# A nanobody against the Gnk2-homologous domain of cysteine-rich receptor-like protein kinase 21

The target is the Gnk2-homologous domain of cysteine-rich receptor-like protein kinase 21 from Arabidopsis thaliana.

Target sequence: APTCIQRSDFFKANGPYDINLRAMLSSLPSRVKDNEGFYKTPFKPGPNIAHGLGMCSRGTTTQDCSDCITSVSHTLLHTCPNQAEAIDWSSGDSLCLVRYSNHLI

Starting nanobody, numbered sequentially along the chain: EVQLVESGGGLVQPGRSLTLSCAASGSISSLSLMGWYRQAPGKQRELVAAIFRSMTWTADSVKGRFTISRDNAKNSIYLQMNSLRPEDTALYYCARTDLGTTFPTYWGQGTQVTVSS

Backbone model:
Amino acid sequence: APTCIQRSDFFKANGPYDINLRAMLSSLPSRVKDNEGFYKTPFKPGPNIAHGLGMCSRGTTTQDCSDCITSVSHTLLHTCPNQAEAIDWSSGDSLCLVRYSNHLI
Amino acid sequence: EVQLVESGGGLVQPGRSLTLSCAASGSISSLSLMGWYRQAPGKQRELVAAIFRSMTWTADSVKGRFTISRDNAKNSIYLQMNSLRPEDTALYYCARTDLGTTFPTYWGQGTQVTVSS
């Protein structure tokens, strides 16, 4: 189930963080698939950087990994609207994990 | 406060095995990402294995040789390292990444693994 992290204020819809977050999450399925089932965006300081992390369980096919990350990312955006930080993972026996953050102190 | 204590490192010959242990002093949340990182001399710290709930991951450089596991009753994670190679020589760190971050919140002090004839 999604966990919406309330460490920061909500970000503005259609603002630069929202745009960066959505771009990062759209790219995550292919990046996790292409990086051995684990991808973490490089750390970069800044108020609008969206940091992401995706992991697929060992033994997950590349297609199942990509599909799972896509689905979990969509659920996160829908369930945690405008939250600067959130995490979710696939239900049942876990296939994948997605988390994002605007970085914190 | 969580403290992470690694053990099990040492000097071994190529082809041998070691098991690293990481004991946590506090409860490990089911929502924490636990991992083993390593840092070879002159290199950046790199993630080699991770575990979240029942999900495990290993880097391609160690795939088929290293296995991460967890014993929740002992608040511990382990790294089984088989078929060790000289390039596995590094300081190995246990780390915990909490909710709301993509970087580890807690690190152990590290345990040295040296693979050399």
């Amino acid at each position: 189930a999604p966990t919406c992290i309330q460490r920061s204020d909500f970000f503005k819809a259609n603002g630069p963080y929202d745009i960066n977050l959505r771009a990062m999450l759209s790219s995550l399925p292919s990046r996790v698939k292409d990086n051995e089932g684990f991808y973490k965006t490089p750390f970069k300081p800044g108020p609008n950087i969206a940091h992401g992390l995706g992991m697929c369980s060992r033994g997950t096919t590349t297609q199942d990994c990509s599909d799972c990350i896509t689905s979990v990312s969509h659920t996160l955006l829908h369930t945690c609207p405008n939250q600067a930080e959130a995490i979710d993972w696939s239900s049942g026996d876990s296939l994948c994990l997605v988390r994002y953050s605007n970085h914190l102190i | 406060e969580v403290q992470l204590v690694e053990s099990g490192g040492g000097l071994v010959q190529p082809g041998r095995s070691l098991t690293l242990s990481c004991a946590a002093s506090g409860s490990i949340s089911s929502l924490s990402l636990m991992g083993w990182y390593r840092q070879a001399p002159g290199k950046q710290r790199e993630l080699v294995a991770a575990i979240f709930r029942s999900m495990t991951w290993t880097a391609d450089s160690v795939k088929g040789r290293f296995t991460i596991s967890r014993d929740n009753a002992k608040n511990s994670i382990y790294l089984q390292m088989n078929s060790l190679r000289p390039e596995d020589t590094a300081l190995y760190y246990c780390a915990r990444t909490d909710l709301g971050t993509t970087f580890p919140t807690y690190w152990g002090q590290g345990t040295q693994v040296t693979v050399s004839s």

Every structure and change in binding described here is a computational prediction, not an experimental observation.

## CDR2 and the target surface around Met55 and Arg58

Trial 1. What does M55Y/F103Q do to affinity, compared with the starting design that serves as our template?

Prediction: It lowers it sharply. In the template, binder Met55 in CDR2 nestles against the target's own Met55, Ser57 and the stretch from Ser94 to Leu97, while binder Phe103 in CDR3 only grazes target Lys40. The variant cannot be placed reliably on the target. A rigid tyrosine may not fit where flexible methionine does, but we cannot assign the loss to either mutation alone.

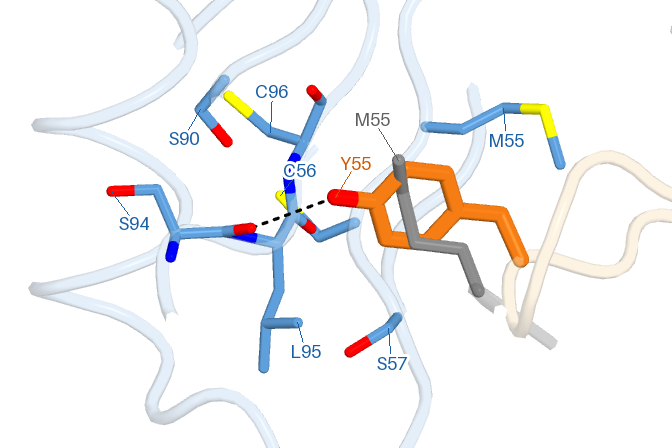
M55Y beside target Met55, Ser57 and Ser94 to Cys96, with the old side chain gray, the new one orange and target residues blue. These views use one predicted model apiece and draw its polar contacts as dashes; a bond that most other predictions lack is treated as absent in the text.

Trial 2. What is the consequence of T58D for binding?

Prediction: Enhanced binding. Binder Thr58 has no lasting contact with the target, whereas aspartate forms a salt bridge with target Arg58. Giving an idle position a charge opposite to its neighbour's is the likely source of the gain. This variant becomes the template.

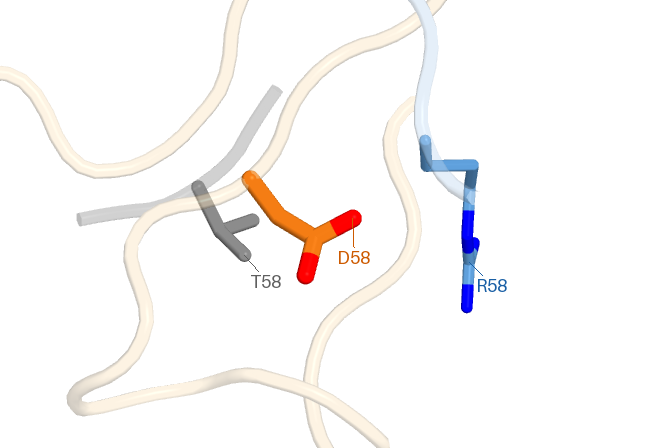
T58D next to target Arg58.

Trial 3. Does the W57Q variant bind more tightly or more loosely than the template?

Prediction: Far more loosely. Binder Trp57 donates a hydrogen bond to the backbone of target Glu36 and lies against that residue, Gly37, Phe38 and Met55. Glutamine can also donate a hydrogen bond, yet no dependable binding arrangement emerges, which suggests that the broad ring matters.

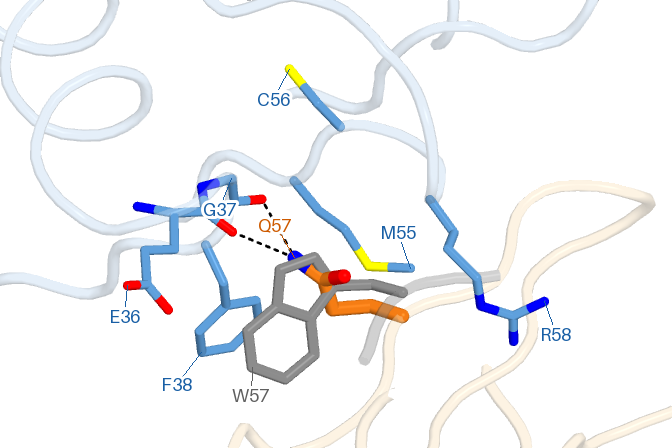
W57Q among target Glu36, Gly37, Phe38 and Met55.

Trial 4. Does W57F, with an aromatic ring at the same position, bind more strongly than the template?

Prediction: No, it appears to bind much more weakly, and its position on the target is uncertain. Phenylalanine offers a flat, nonpolar face, but it is smaller than tryptophan and has no side-chain donor for the backbone of target Glu36.

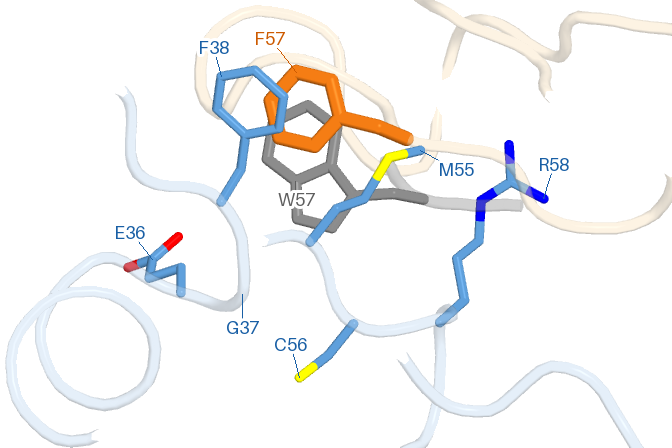
W57F with target Glu36 to Phe38, Met55 and Arg58.

Trial 5. Does W57Y tighten or loosen the complex?

Prediction: It loosens it greatly, leaving no trustworthy structure. Tyrosine has both a ring and a donor, but its hydroxyl sits in a different place from the ring NH of tryptophan. We can infer that this patch depends on the particular size and geometry of the indole.

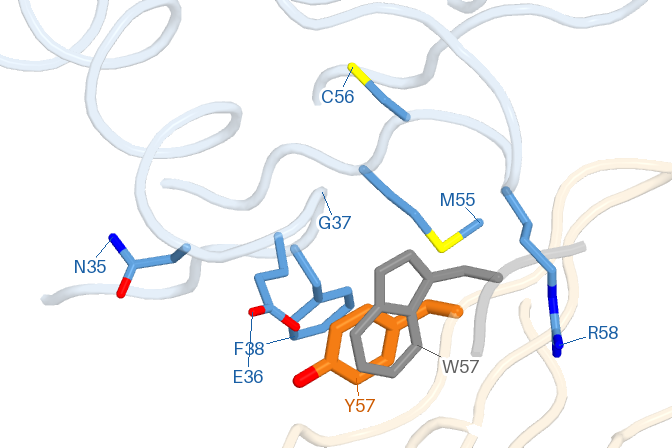
W57Y near target Asn35 to Phe38 and Met55.

Trial 6. What does D58L do to affinity for the target?

Prediction: It lowers it substantially. The salt bridge from binder Asp58 to target Arg58 gives way to a glancing touch from leucine. Nearby, binder Met55 gains contact with target Trp89, and binder Leu33 loses target Leu53. Leucine is branched much like aspartate but is nonpolar, so the missing charge probably explains much of the drop.

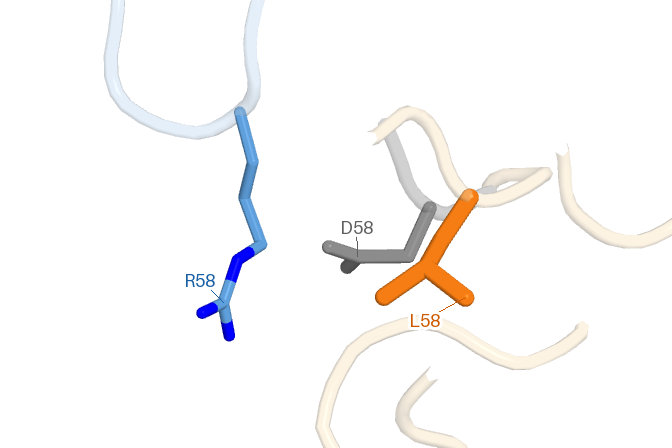
D58L beside target Arg58.

## CDR2 across the target's strands and flanking loops

Trial 7. How would you sum up the effect of F52L on binding?

Prediction: Greatly reduced binding. Binder Phe52 rests on target Ile87, Trp89 and Leu97, a hydrophobic cluster on the strands. With leucine, the nanobody finds no convincing seat. The replacement is still nonpolar, so the site seems to need the reach or flat face of the ring as well.

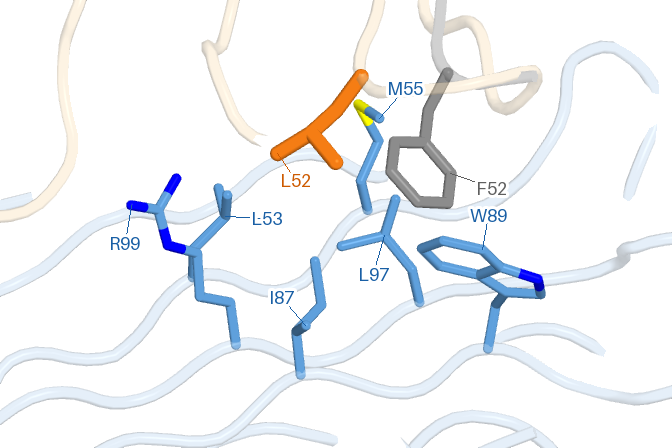
F52L with target Ile87, Trp89, Leu97 and their neighbours.

Trial 8. Would you expect M55Q to hold the target more tightly or more loosely than the template does?

Prediction: Much more loosely, with no reliable placement. Glutamine is about as long as methionine, but it brings a polar amide to a spot lined by target Met55, Leu95, Cys96 and Leu97. Burying an amide without good hydrogen-bond partners is costly, and that is a plausible cause here.

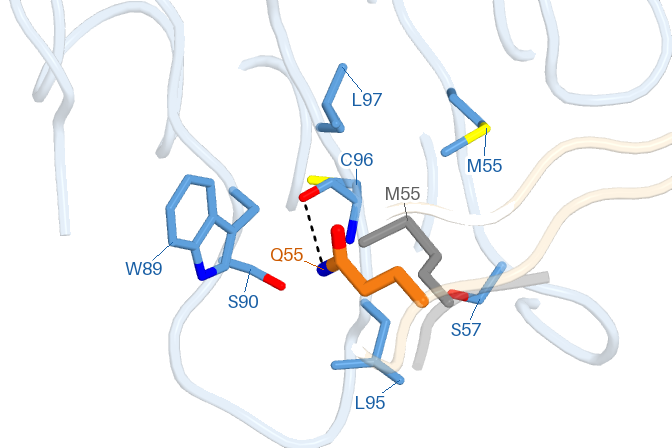
M55Q among target Met55, Ser57 and Leu95 to Leu97.

Trial 9. Does the M55N variant bind the target more strongly?

Prediction: No, it appears far weaker, and the complex is again poorly defined. Asparagine has the same amide on a shorter stem, so it probably fills less of the space between target Met55 and Leu97 while paying a similar price for its polarity.

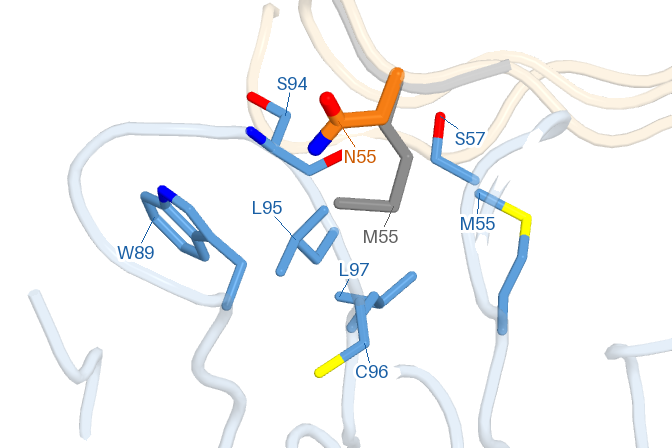
M55N laid onto the template's pose, with target Met55, Ser57, Trp89 and Ser94 to Leu97.

Trial 10. Does F52M make the complex tighter or looser?

Prediction: Much looser, and no credible bound arrangement remains. Methionine is hydrophobic and adaptable, but like leucine it lacks a ring to set against target Ile87, Trp89 and Leu97. This strengthens the inference that shape matters at binder position 52.

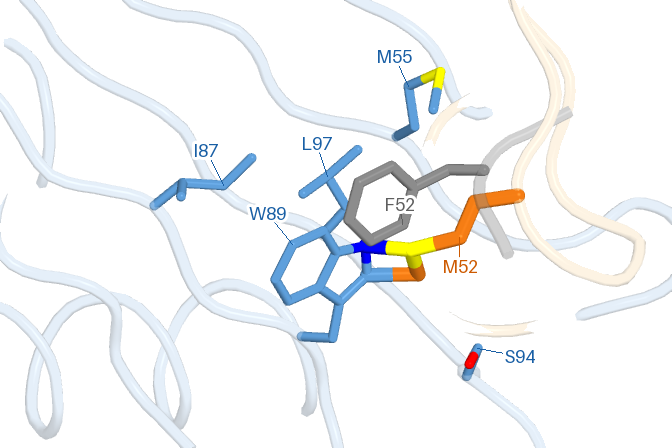
F52M near target Met55, Ile87, Trp89 and Leu97.

Trial 11. What happens to affinity with F52D/T56Y?

Prediction: It falls steeply, and the variant cannot be positioned with confidence. Binder Thr56 hydrogen-bonds to target Arg58 backbone to backbone, a link that tyrosine could in principle keep. Aspartate at binder position 52 would put a charge against the hydrophobic cluster. Given the milder replacements already tried there, it is the likelier culprit, though the effect of T56Y is not separated out.

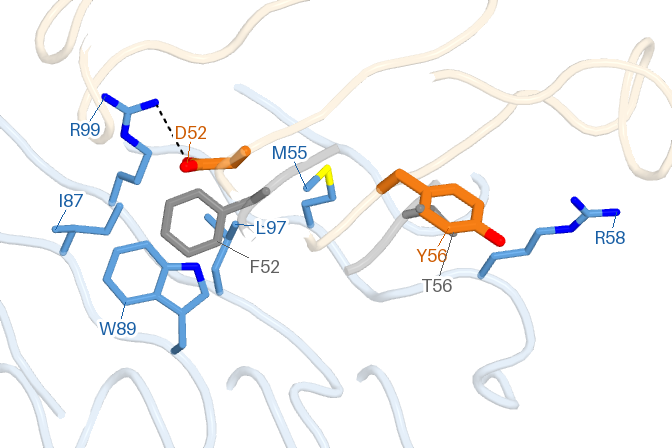
F52D/T56Y with target Arg58, Ile87, Trp89 and Leu97.

Trial 12. What does A50L/S54G mean for binding?

Prediction: Essentially unaltered binding. Binder Ala50 just brushes target Met55, while leucine settles against both Met55 and Phe38 of the target. At binder position 54, a faint touch on target Ser94 becomes a faint touch on Asp93. Meanwhile, binder Leu33 loses target Leu53 and Met55, and binder Met55 trades target Met55 for Trp89. The gains and losses seem to cancel, and neither mutation is kept.

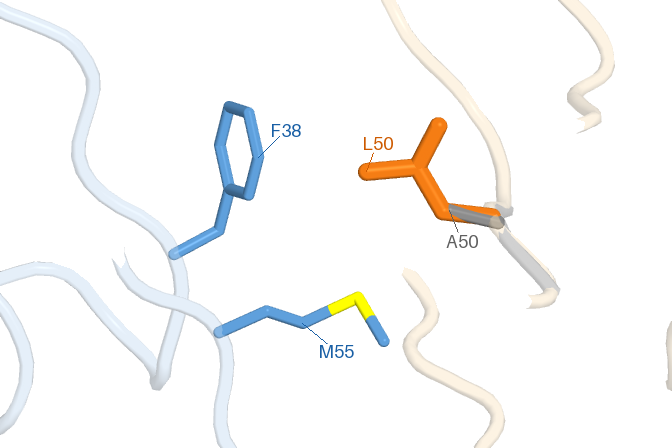
A50L beside target Phe38 and Met55.

Trial 13. Is the W57S variant a tighter or a looser binder than the template?

Prediction: A far looser one, with no clear place on the target. Serine removes nearly all of the surface that binder Trp57 spreads over target Gly37, Phe38 and Met55, and its hydroxyl is probably too close to its own backbone to reach target Glu36.

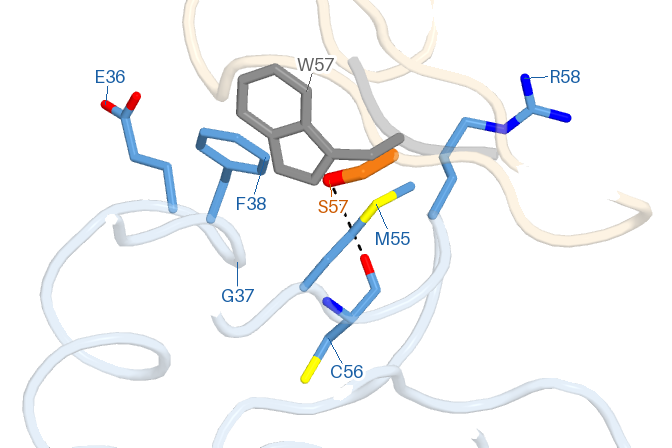
W57S with target Glu36, Gly37, Phe38 and Met55.

Trial 14. Does D58Y strengthen binding?

Prediction: No, it appears to weaken it severely, and the bound structure becomes uncertain. An aromatic ring can stack on arginine, but nothing here indicates that it makes up for the salt bridge to target Arg58. Of the residues tried at binder position 58, the charged one remains ahead.

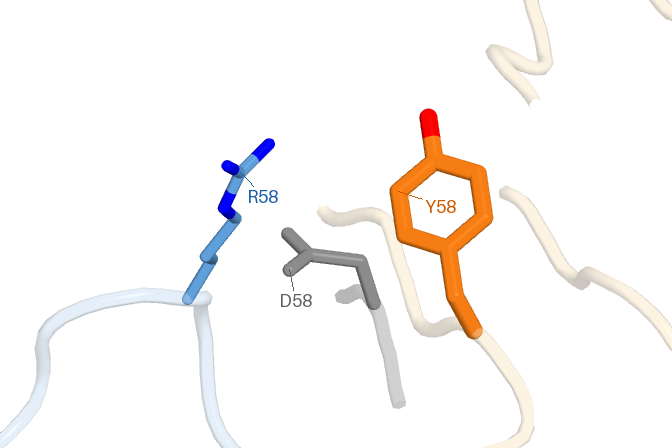
D58Y next to target Arg58.

## Contacts across the three CDR loops

Trial 15. Does W57R/F103D tighten or loosen the complex?

Prediction: It loosens it markedly. Binder Arg57 keeps the hydrogen bond to the backbone of target Glu36 and still meets Gly37 and Met55, but no longer covers Phe38. Binder Phe103, which in this template leans on target Lys40 and Phe43, becomes an aspartate that forms a salt bridge with Lys40 and contacts Ile105. Binder Leu31 also gains a backbone hydrogen bond to target Arg99. The lost aromatic packing may outweigh these new polar links, although we cannot divide the effect between the mutations.

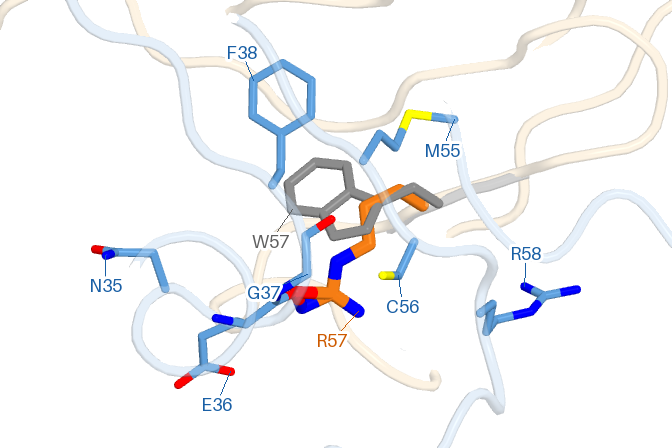
W57R among target Asn35 to Phe38, Met55 and Arg58.

Trial 16. What does T56I do to affinity?

Prediction: It raises it. The bond between the backbones of binder residue 56 and target Arg58 survives, and the differences appear elsewhere. Target Asp93 gains a salt bridge with binder Arg53, a hydrogen bond from Ser54 to its backbone, and contact with binder Met55. In exchange, binder Leu33 loses target Leu53, binder Leu99 loses target Ile5, and binder Asp98 gives up its backbone hydrogen bond to target Arg99.

Isoleucine keeps the beta branching of threonine, which suits an extended backbone, and may seat CDR2 a little differently. That is an inference, since the residue's own contacts do not explain the gain. T56I joins T58D in the template.

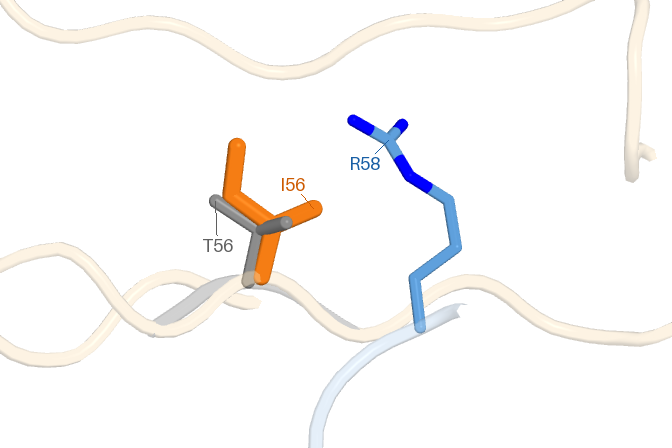
T56I beside target Arg58.

Trial 17. What is the effect on binding of S32D/P104E, in CDR1 and CDR3?

Prediction: Improved binding. Neither position makes a persistent target contact, before or after. However, binder Phe103 now lies against target His51, Leu53 and Arg99, while binder Thr102 leaves target Glu85 and His103, and binder Met55 leaves target Asp93. Removing proline may free CDR3 to reposition the neighbouring phenylalanine, but neither mutation is tested alone. Both enter the template.

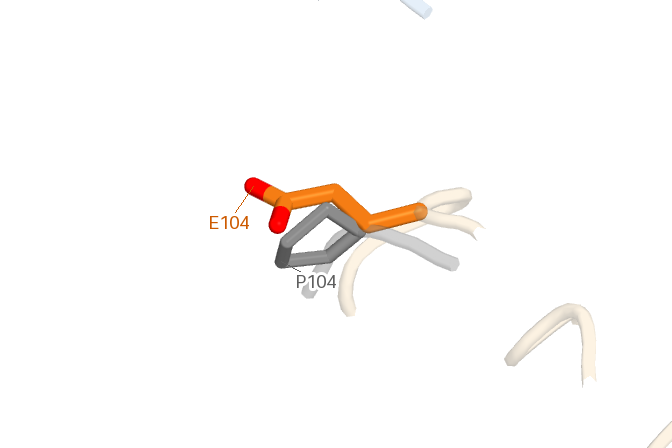
P104E, with no target residue close enough to be drawn.

Trial 18. Does T101W bind more tightly or more loosely than the template?

Prediction: Neither; it binds about as well. Binder residue 101 keeps its backbone hydrogen bond to target Arg99, and with tryptophan it adds packing and a backbone hydrogen bond to target Arg7. The contacts do not reveal why these additions bring no benefit. The template retains Thr101.

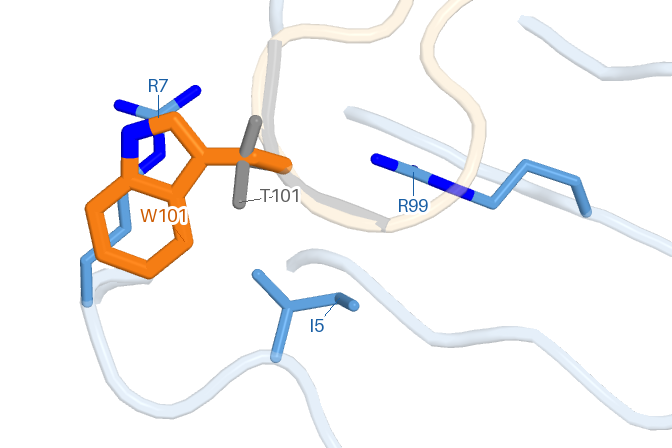
T101W with target Ile5, Arg7 and Arg99.

Trial 19. Does the G100R variant bind the target more strongly?

Prediction: No, it appears to bind far more weakly. Binder Gly100 only skims target Ile5, and arginine makes little more than passing contact with target Ile5 and Arg99. Over in CDR2, binder Arg53 and Ser54 lose their links to target Asp93, although binder Met55 gains target Ser94. Added bulk, lost backbone freedom or a positive charge near target Arg99 could each shift the nanobody. Gly100 stays.

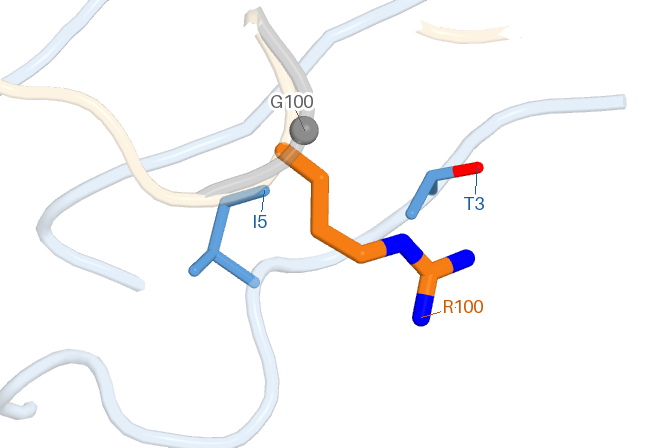
G100R near target Thr3 and Ile5.

## The whole interface

The best design overall is the variant from trial 17, which carries S32D/T56I/T58D/P104E relative to the start. It is predicted to bind far better than the starting nanobody, and its interface is modelled with confidence.

Final sequence: EVQLVESGGGLVQPGRSLTLSCAASGSISSLDLMGWYRQAPGKQRELVAAIFRSMIWDADSVKGRFTISRDNAKNSIYLQMNSLRPEDTALYYCARTDLGTTFETYWGQGTQVTVSS

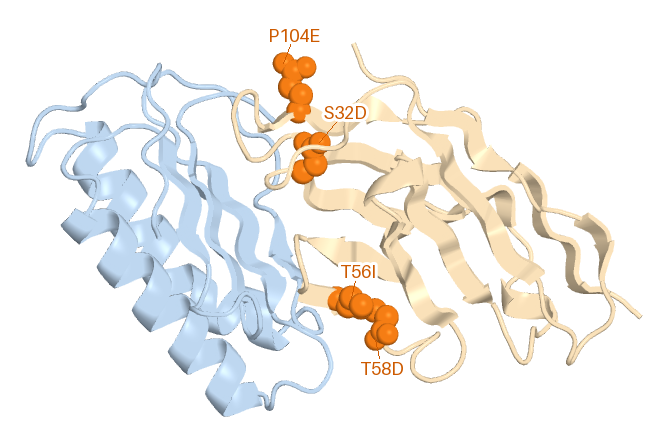
The final complex, with the target pale blue, the binder pale orange and the side chains that differ from the start as orange spheres.

So what does this target want from a binder? The predictions favor a closely fitted hydrophobic core in CDR2. That means phenylalanine at position 52 against target Ile87, Trp89 and Leu97, methionine at 55 between target Met55 and Leu95 to Leu97, and tryptophan at 57 covering target Phe38 while bonding to the backbone of Glu36. Binder Leu31, Leu33, Leu47 and Leu99 supply the surrounding nonpolar contacts.

Beside that core, they favor aspartate at binder position 58 to pair with target Arg58, isoleucine at 56 with its backbone bonded to the same arginine, and binder Arg53 and Ser54 engaging target Asp93. In CDR3 they favor glycine at 100 and a Phe103 that reaches target His51, Leu53 and Arg99, a placement seen when binder Asp32 and Glu104 are introduced together. Binder position 101 bonds through the backbone and accepts either threonine or tryptophan.

The predictions argue against replacing binder Phe52, Met55 or Trp57, even with similar residues, against removing the charge at 58, and against arginine at 100. They also caution that an extra contact need not improve binding, especially when existing packing is lost along the way.